# A Nanobody at the Loop of a Four-Helix Bundle

A loop at the end of a helix poses a mixed chemical problem. In the bacterial four-helix bundle protein studied here, the site placed two basic side chains beside a proline, a phenylalanine and two histidines. A partner had to accommodate charge, nonpolar rings and polar backbone within one small patch.

Target sequence: MSINSYKDLKVWQRSMELVEEIYKLTAKMPKSETYGLSIQMRRAAISIPSNIAEGYRRQSQGAYHQFLLIANGSAAELETQLELVKRLPHTFHLDTTKANELLLEVLKMLNVLIRKVQGRK

Starting nanobody (VHH) sequence: QLQLVESGGGLVQAGGSLRLSCTASGSISPGGWFRQGPGKEREFVASIGPKTGTTYYVDSVKGRFTISRDNAKNTLYLQMNSLKSEDTAVYYCAAHDEGDEELTVHWGKGTRVTVSS

All structures and changes in binding came from a computational model, and none was measured. Residues are numbered sequentially along each chain, not by an antibody scheme. Target residues are always identified as such, and the rest belong to the nanobody. Each variant was compared with the parent sequence, the best design up to that point, and its mutations were carried forward only if it improved on that parent.

## The faces opposite target P89 and F92

The short version for Y56F+H96P: no predicted change in binding. One mutation removed a hydroxyl, and the other replaced an imidazole with a rigid proline. The nanobody could not be placed reliably on the target before or after, so there were no contacts to compare.

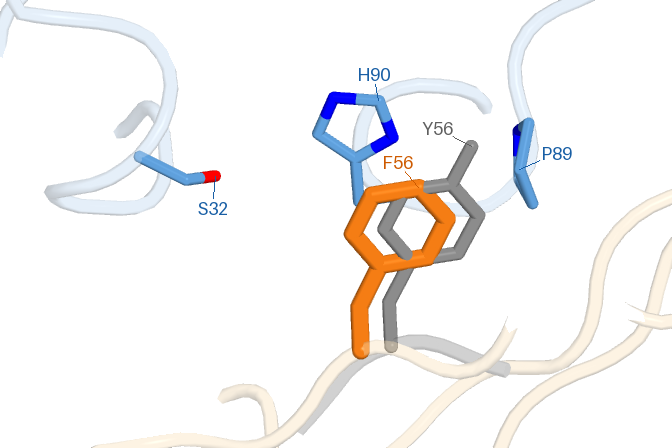
Y56F near target S32, P89 and H90, with the old side chain in gray, the new one in orange and target residues in blue. Throughout, dashed lines are the polar contacts of just the one model drawn; a bond that most other predictions lack is treated as absent in the text.

For the G49L+H96R variant, the interface was predicted to bind better, and this became the parent sequence. A defined complex emerged, with L49 against target P89. R96 lay along target K86 and F92 and hydrogen-bonded to the backbone of target F92 and L94. Arginine suits such a site because its aliphatic stem can pack while its tip donates hydrogen bonds, although either mutation could have driven the gain.

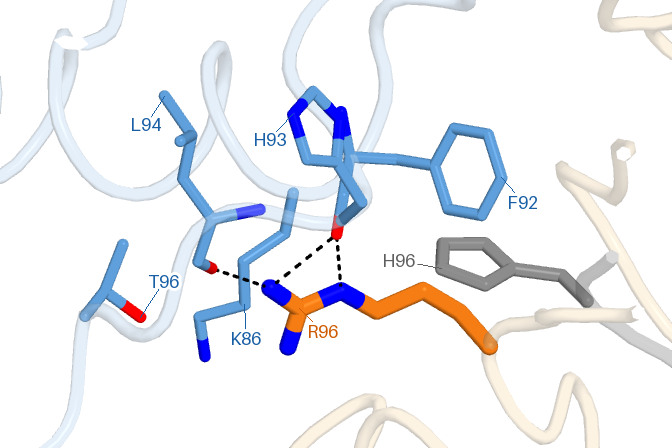
H96R beside target K86, F92, H93, L94 and T96.

The G31A variant's engagement with the target was expected to remain steady. Glycine only grazed target F92, and alanine did the same, so the added methyl group apparently found little to grip.

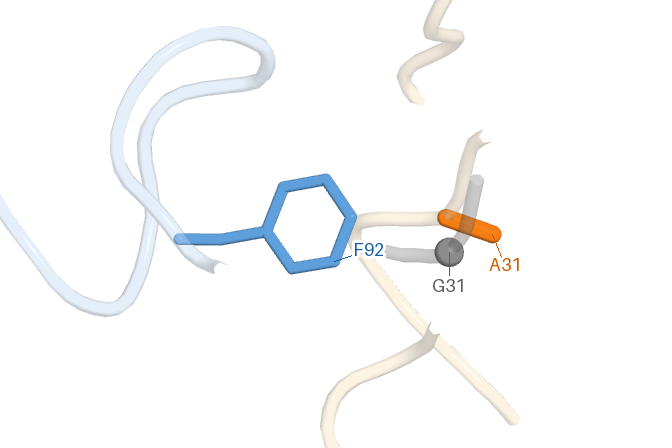
G31A beside target F92.

The short version for P30N+L49G+L103I: worse predicted binding. In the parent sequence, P30 had rested on target R87 and F92, L49 on target P89, and L103 on target K86 and R87. The variant had no dependable binding geometry despite retaining R96, plausibly because too much nonpolar surface had been removed.

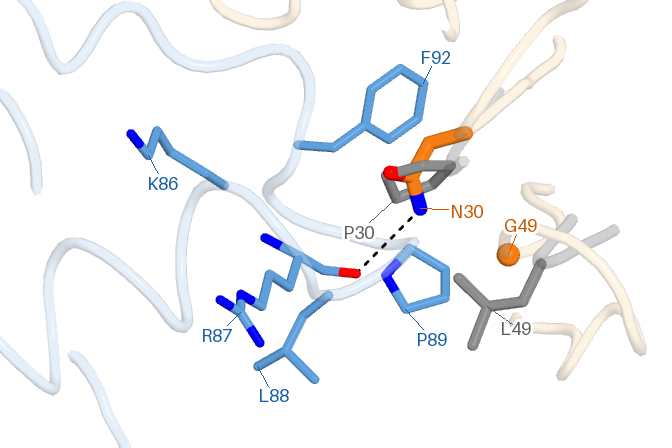
P30N+L49G with target K86, R87, L88, P89 and F92.

For the L49V+T54W variant, the modelled interface bound better, and both mutations were kept. The shorter valine still met target P89. T54 had made no lasting contact, whereas tryptophan reached target L88 and P89. A broad indole covering these nonpolar residues offered a reasonable explanation, though its effect was not separated from the valine's.

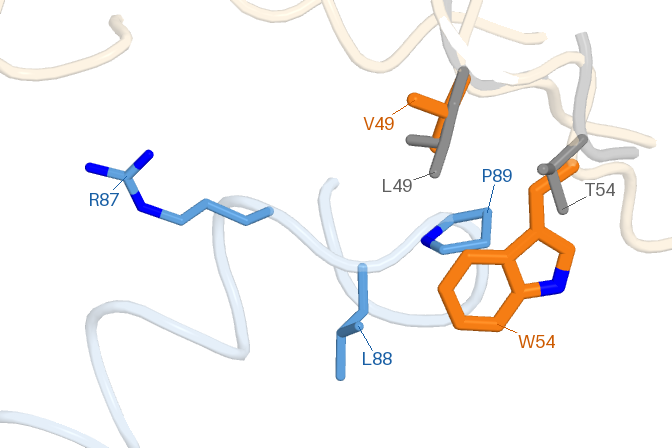
L49V+T54W with target R87, L88 and P89.

## The loop backbone and the helix end

The R96N+E102R variant's engagement was predicted to fade. N96 formed a hydrogen bond to the backbone of target K86 but gave up arginine's packing and its bonds to the loop. The backbone of E102 had bonded to target K86, while R102 found no stable contact, and L103 slipped off target R87. Shorter reach at 96 and positive charge near a basic patch may both have contributed.

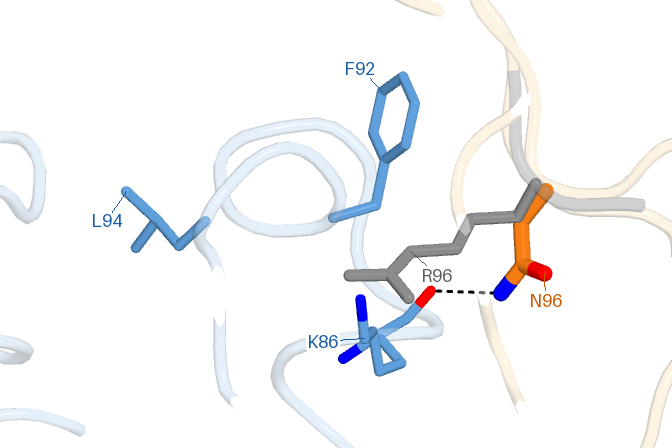
R96N with target K86, F92 and L94.

The short version for P30N+S47R: far worse computed binding. S47 had fitted against target P89 and F92, hydrogen-bonding to the proline's backbone, and P30 had touched both residues as well as target R87. No clear docking arrangement survived. Arginine may have been too large for the serine's space, but the loss of proline could also have mattered.

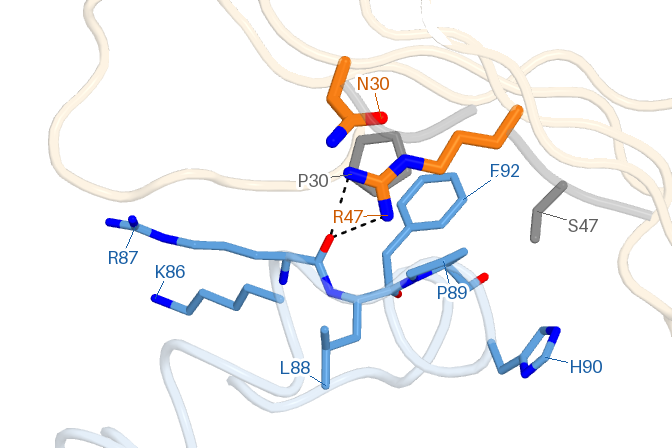
P30N+S47R with target K86 through H90 and F92.

For the G31L+S47I+E102P variant, the interface was predicted to bind far worse, and the nanobody's position became uncertain. Leucine added bulk where G31 had skimmed target F92, and isoleucine replaced the small serine bonded to target P89. Proline constrained the backbone through which E102 had bonded to target K86. Any of these could have disturbed the fit.

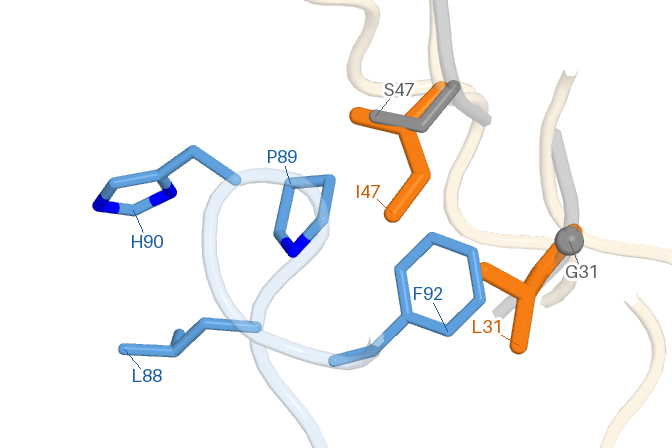
G31L+S47I laid onto the parent's pose, with target L88, P89, H90 and F92.

The L103N variant's modelled engagement held steady, so leucine stayed. Packing against target K86 and R87 gave way to a hydrogen bond with target K86 and another from the N103 backbone to target T97. V105 gained contact with target H93, while P30 lost target P89, F34 lost target F92, and E102 lost its bond to target K86. The gains and losses seemed to cancel.

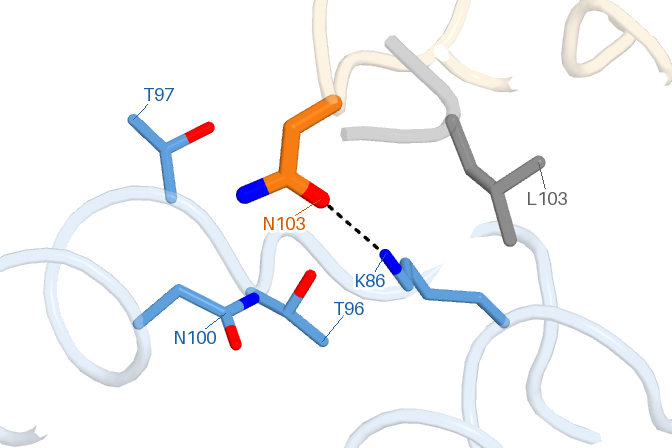
L103N, with the old binder laid onto the new pose, near target K86, T96, T97 and N100.

## The surfaces flanking the loop's rings

The short version for P30M+G31T: weaker predicted binding. M30 kept proline's contacts with target P89 and F92 but not target R87, and T31 merely brushed target F92. Elsewhere, F44 met target H90, V105 met target F92, and R96 traded packing on target K86 for a bond to its backbone. W54 lifted off target L88 and P89, suggesting a rearrangement that cost more than it returned.

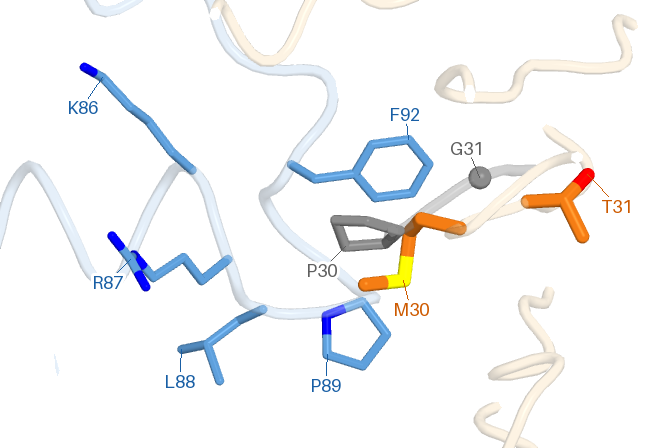
P30M+G31T with target K86 through P89 and F92.

For the G31V+R96Y variant, the computed interface bound far worse, with no trustworthy placement on the target. Tyrosine probably could not reproduce arginine's flexible reach to the backbone of target F92 and L94. Valine may also have crowded target F92, which glycine had only just reached.

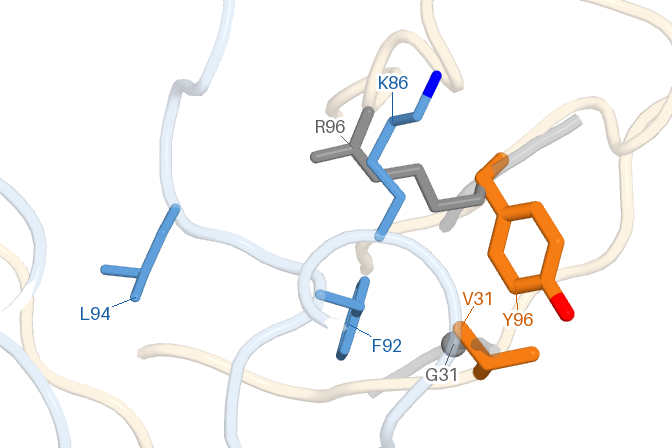
G31V+R96Y laid onto the parent's pose, with target K86, F92 and L94.

The V49K+Y56A+R96L variant's engagement was expected to fall sharply, and no well-defined complex remained. Lysine put a charge where V49 had covered target P89, alanine removed the ring that had lain on target P89 and H90, and leucine lacked arginine's hydrogen-bonding tip. The damage could not be apportioned among them.

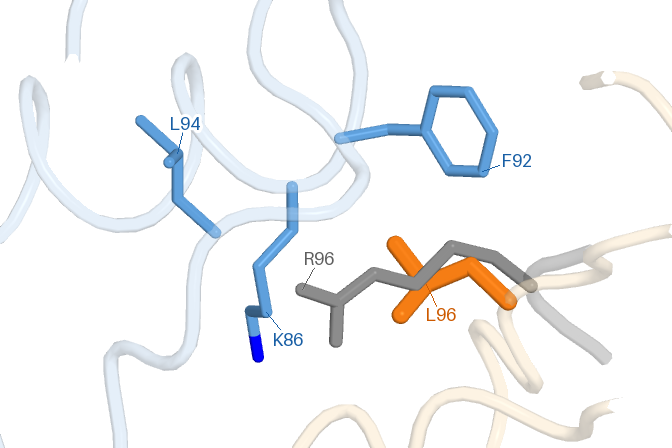
R96L laid onto the parent's pose, with target K86, F92 and L94.

The short version for S47E: far worse predicted binding. This mutation alone left the complex unresolved. Serine had nestled against target P89 and F92 and bonded to the loop backbone. Glutamate is larger and, when charged, cannot donate a side-chain hydrogen bond, so crowding and burial of charge were both plausible causes. The result also cast suspicion on the arginine and isoleucine tried here earlier.

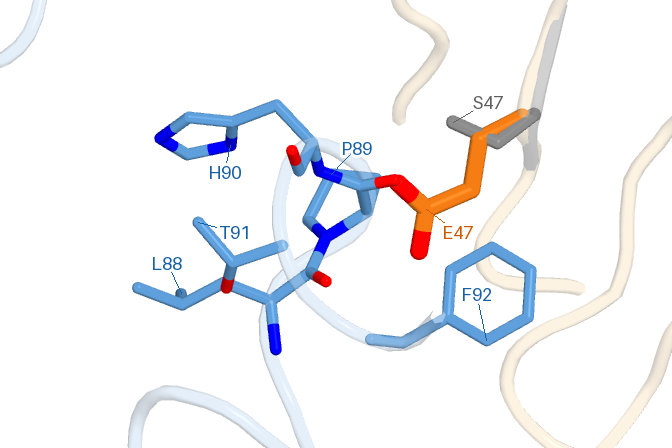
S47E laid onto the parent's pose, with target L88 through F92.

## The patch around target F92 and H93

For the A94L variant, the interface was predicted to bind better, and leucine entered the parent sequence. Alanine had scarcely reached target F92, whereas leucine packed against target F92 and H93. The improvement came even though P30 lost contact with target P89 and F34 with target F92. As the only mutation, A94L earned the credit, probably by filling space beside the two rings.

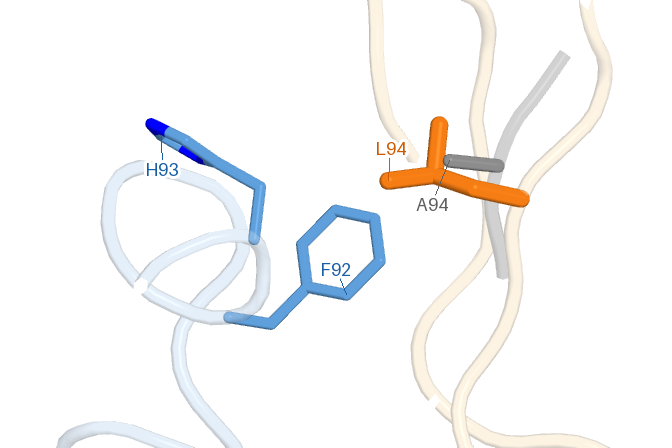
A94L with target F92 and H93.

The P30N+L94I+E102M variant's computed engagement faded severely, leaving no settled orientation. Asparagine replaced the proline on target R87 and F92, isoleucine reshaped the side chain against target F92 and H93, and methionine removed an acid near target K86. Every variant containing P30N had fared poorly, but that mutation was never tested alone.

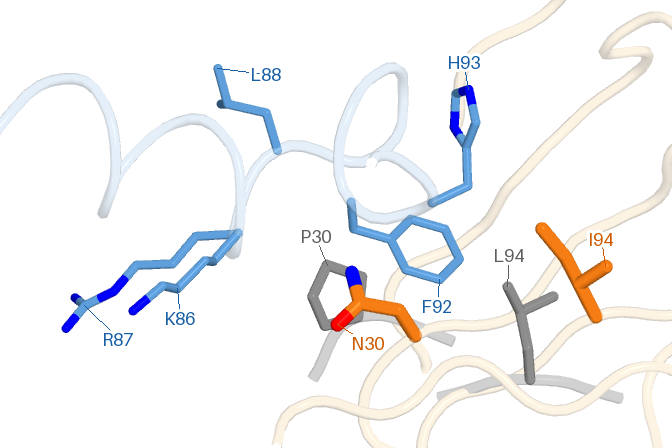
P30N+L94I with target K86, R87, L88, F92 and H93.

## The rim from target R87 to H90

The short version for P30V+G31S+K51S: much weaker predicted binding. P30 had lain against target R87 and F92, G31 had been at the fringe of target F92, and K51 had held no regular contact. The variant could not be docked convincingly, and those contacts did not readily explain so large a loss.

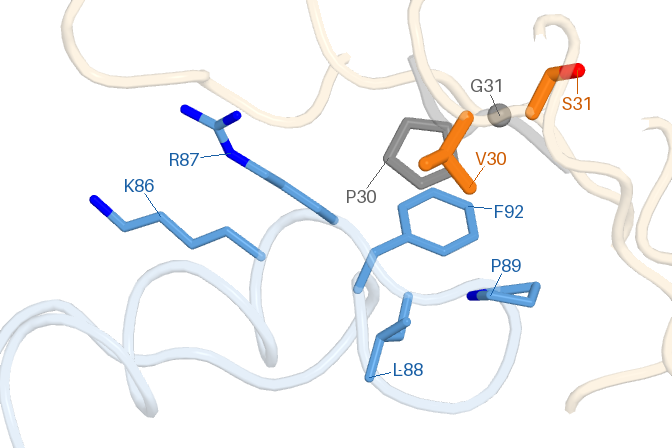
P30V+G31S with target K86 through P89 and F92.

For the P30V+K51S+W54R variant, the modelled interface bound far worse. W54 had by then covered target L88, P89 and H90, but R54 made no persistent contact, and position 51 stayed disengaged. V30 met target P89 and F92 instead of target R87 and F92. S47 lost target F92, while V105 gained it. R96 bonded to the backbone of target K86 but lost its packing there and its bond to target F92. Removal of the indole was a likely contributor.

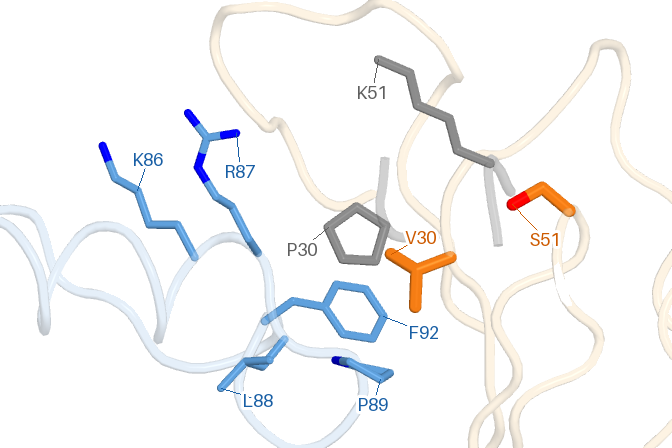
P30V+K51S with target K86 through P89 and F92.

The G31I+Y56W variant's engagement was predicted to drop steeply, and its binding geometry was indeterminate. Both mutations added bulk, one at glycine's glancing contact with target F92 and the other where tyrosine had fitted target P89 and H90. Either site may have lacked room.

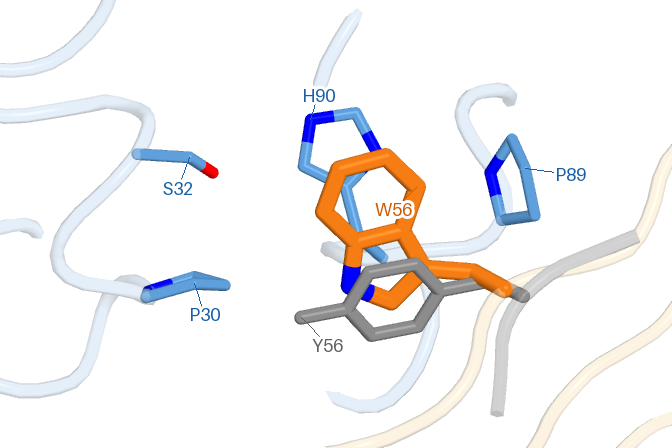
Y56W with target P30, S32, P89 and H90.

The short version for S29R+P30V+S47G: better predicted binding, and all three mutations were retained. S29 had made no consistent contact, whereas R29 packed against target R87, despite their like charges. V30 preserved proline's contacts with target R87 and F92. G47 gave up serine's hydrogen bond and only lightly touched target P89 and F92, while F44 gained target F92 and H93. No mutation was isolated, but the serine's bond was evidently dispensable here, suggesting that size had been the trouble with its other replacements.

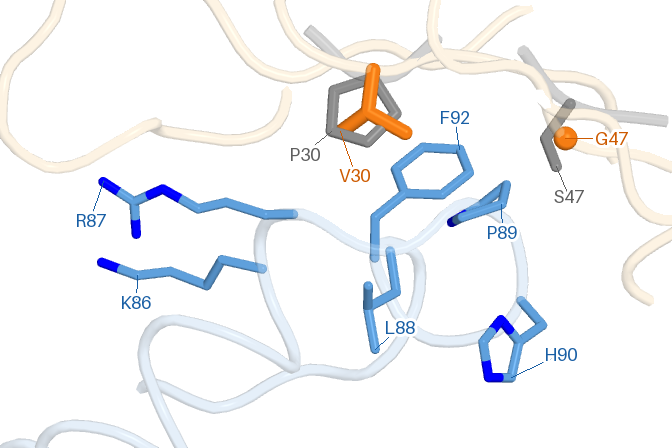
P30V+S47G with target K86 through H90 and F92.

## The interface as a whole

The best design carried S29R+P30V+S47G+G49V+T54W+A94L+H96R relative to the start. It was predicted to bind far better than the starting nanobody, with a confidently modelled interface.

Final sequence: QLQLVESGGGLVQAGGSLRLSCTASGSIRVGGWFRQGPGKEREFVAGIVPKTGWTYYVDSVKGRFTISRDNAKNTLYLQMNSLKSEDTAVYYCLARDEGDEELTVHWGKGTRVTVSS

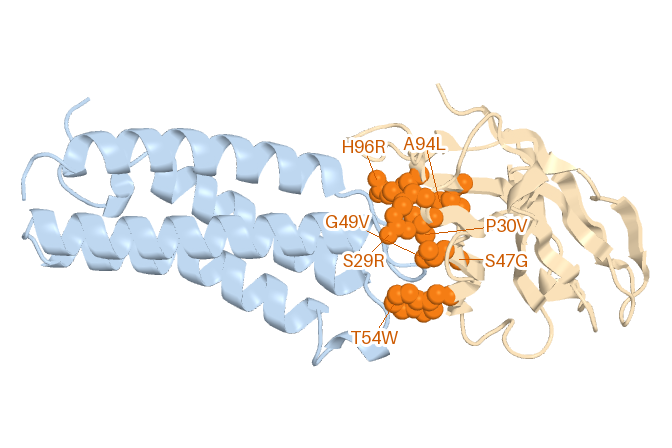
The final complex, with the target in pale blue, the nanobody in pale orange and side chains that differ from the start as orange spheres.

The predictions favored a largely nonpolar cradle around target P89 and F92. On the proline side, aliphatic V49 and aromatic W54 and Y56 together covered target L88, P89 and H90, with Y56 also reaching target P30. On the phenylalanine side, V30, F44 and the nanobody's L94 met target F92, while F34, F44 and L94 met target H93. Position 96 was best served by arginine, which combined packing with hydrogen bonds to the loop backbone. At the basic edge, R29, V30, L103 and the backbone of E102 engaged target K86 or R87, and position 103 accepted polar asparagine about as well as leucine.

The predictions also favored small residues close to the loop: glycine or serine at 47, and glycine or alanine at 31. Glutamate at 47 was the clearest thing to avoid. On the weaker evidence of combined mutations, they disfavored other large residues at 31 or 47, asparagine at 30, and replacement of W54 or R96.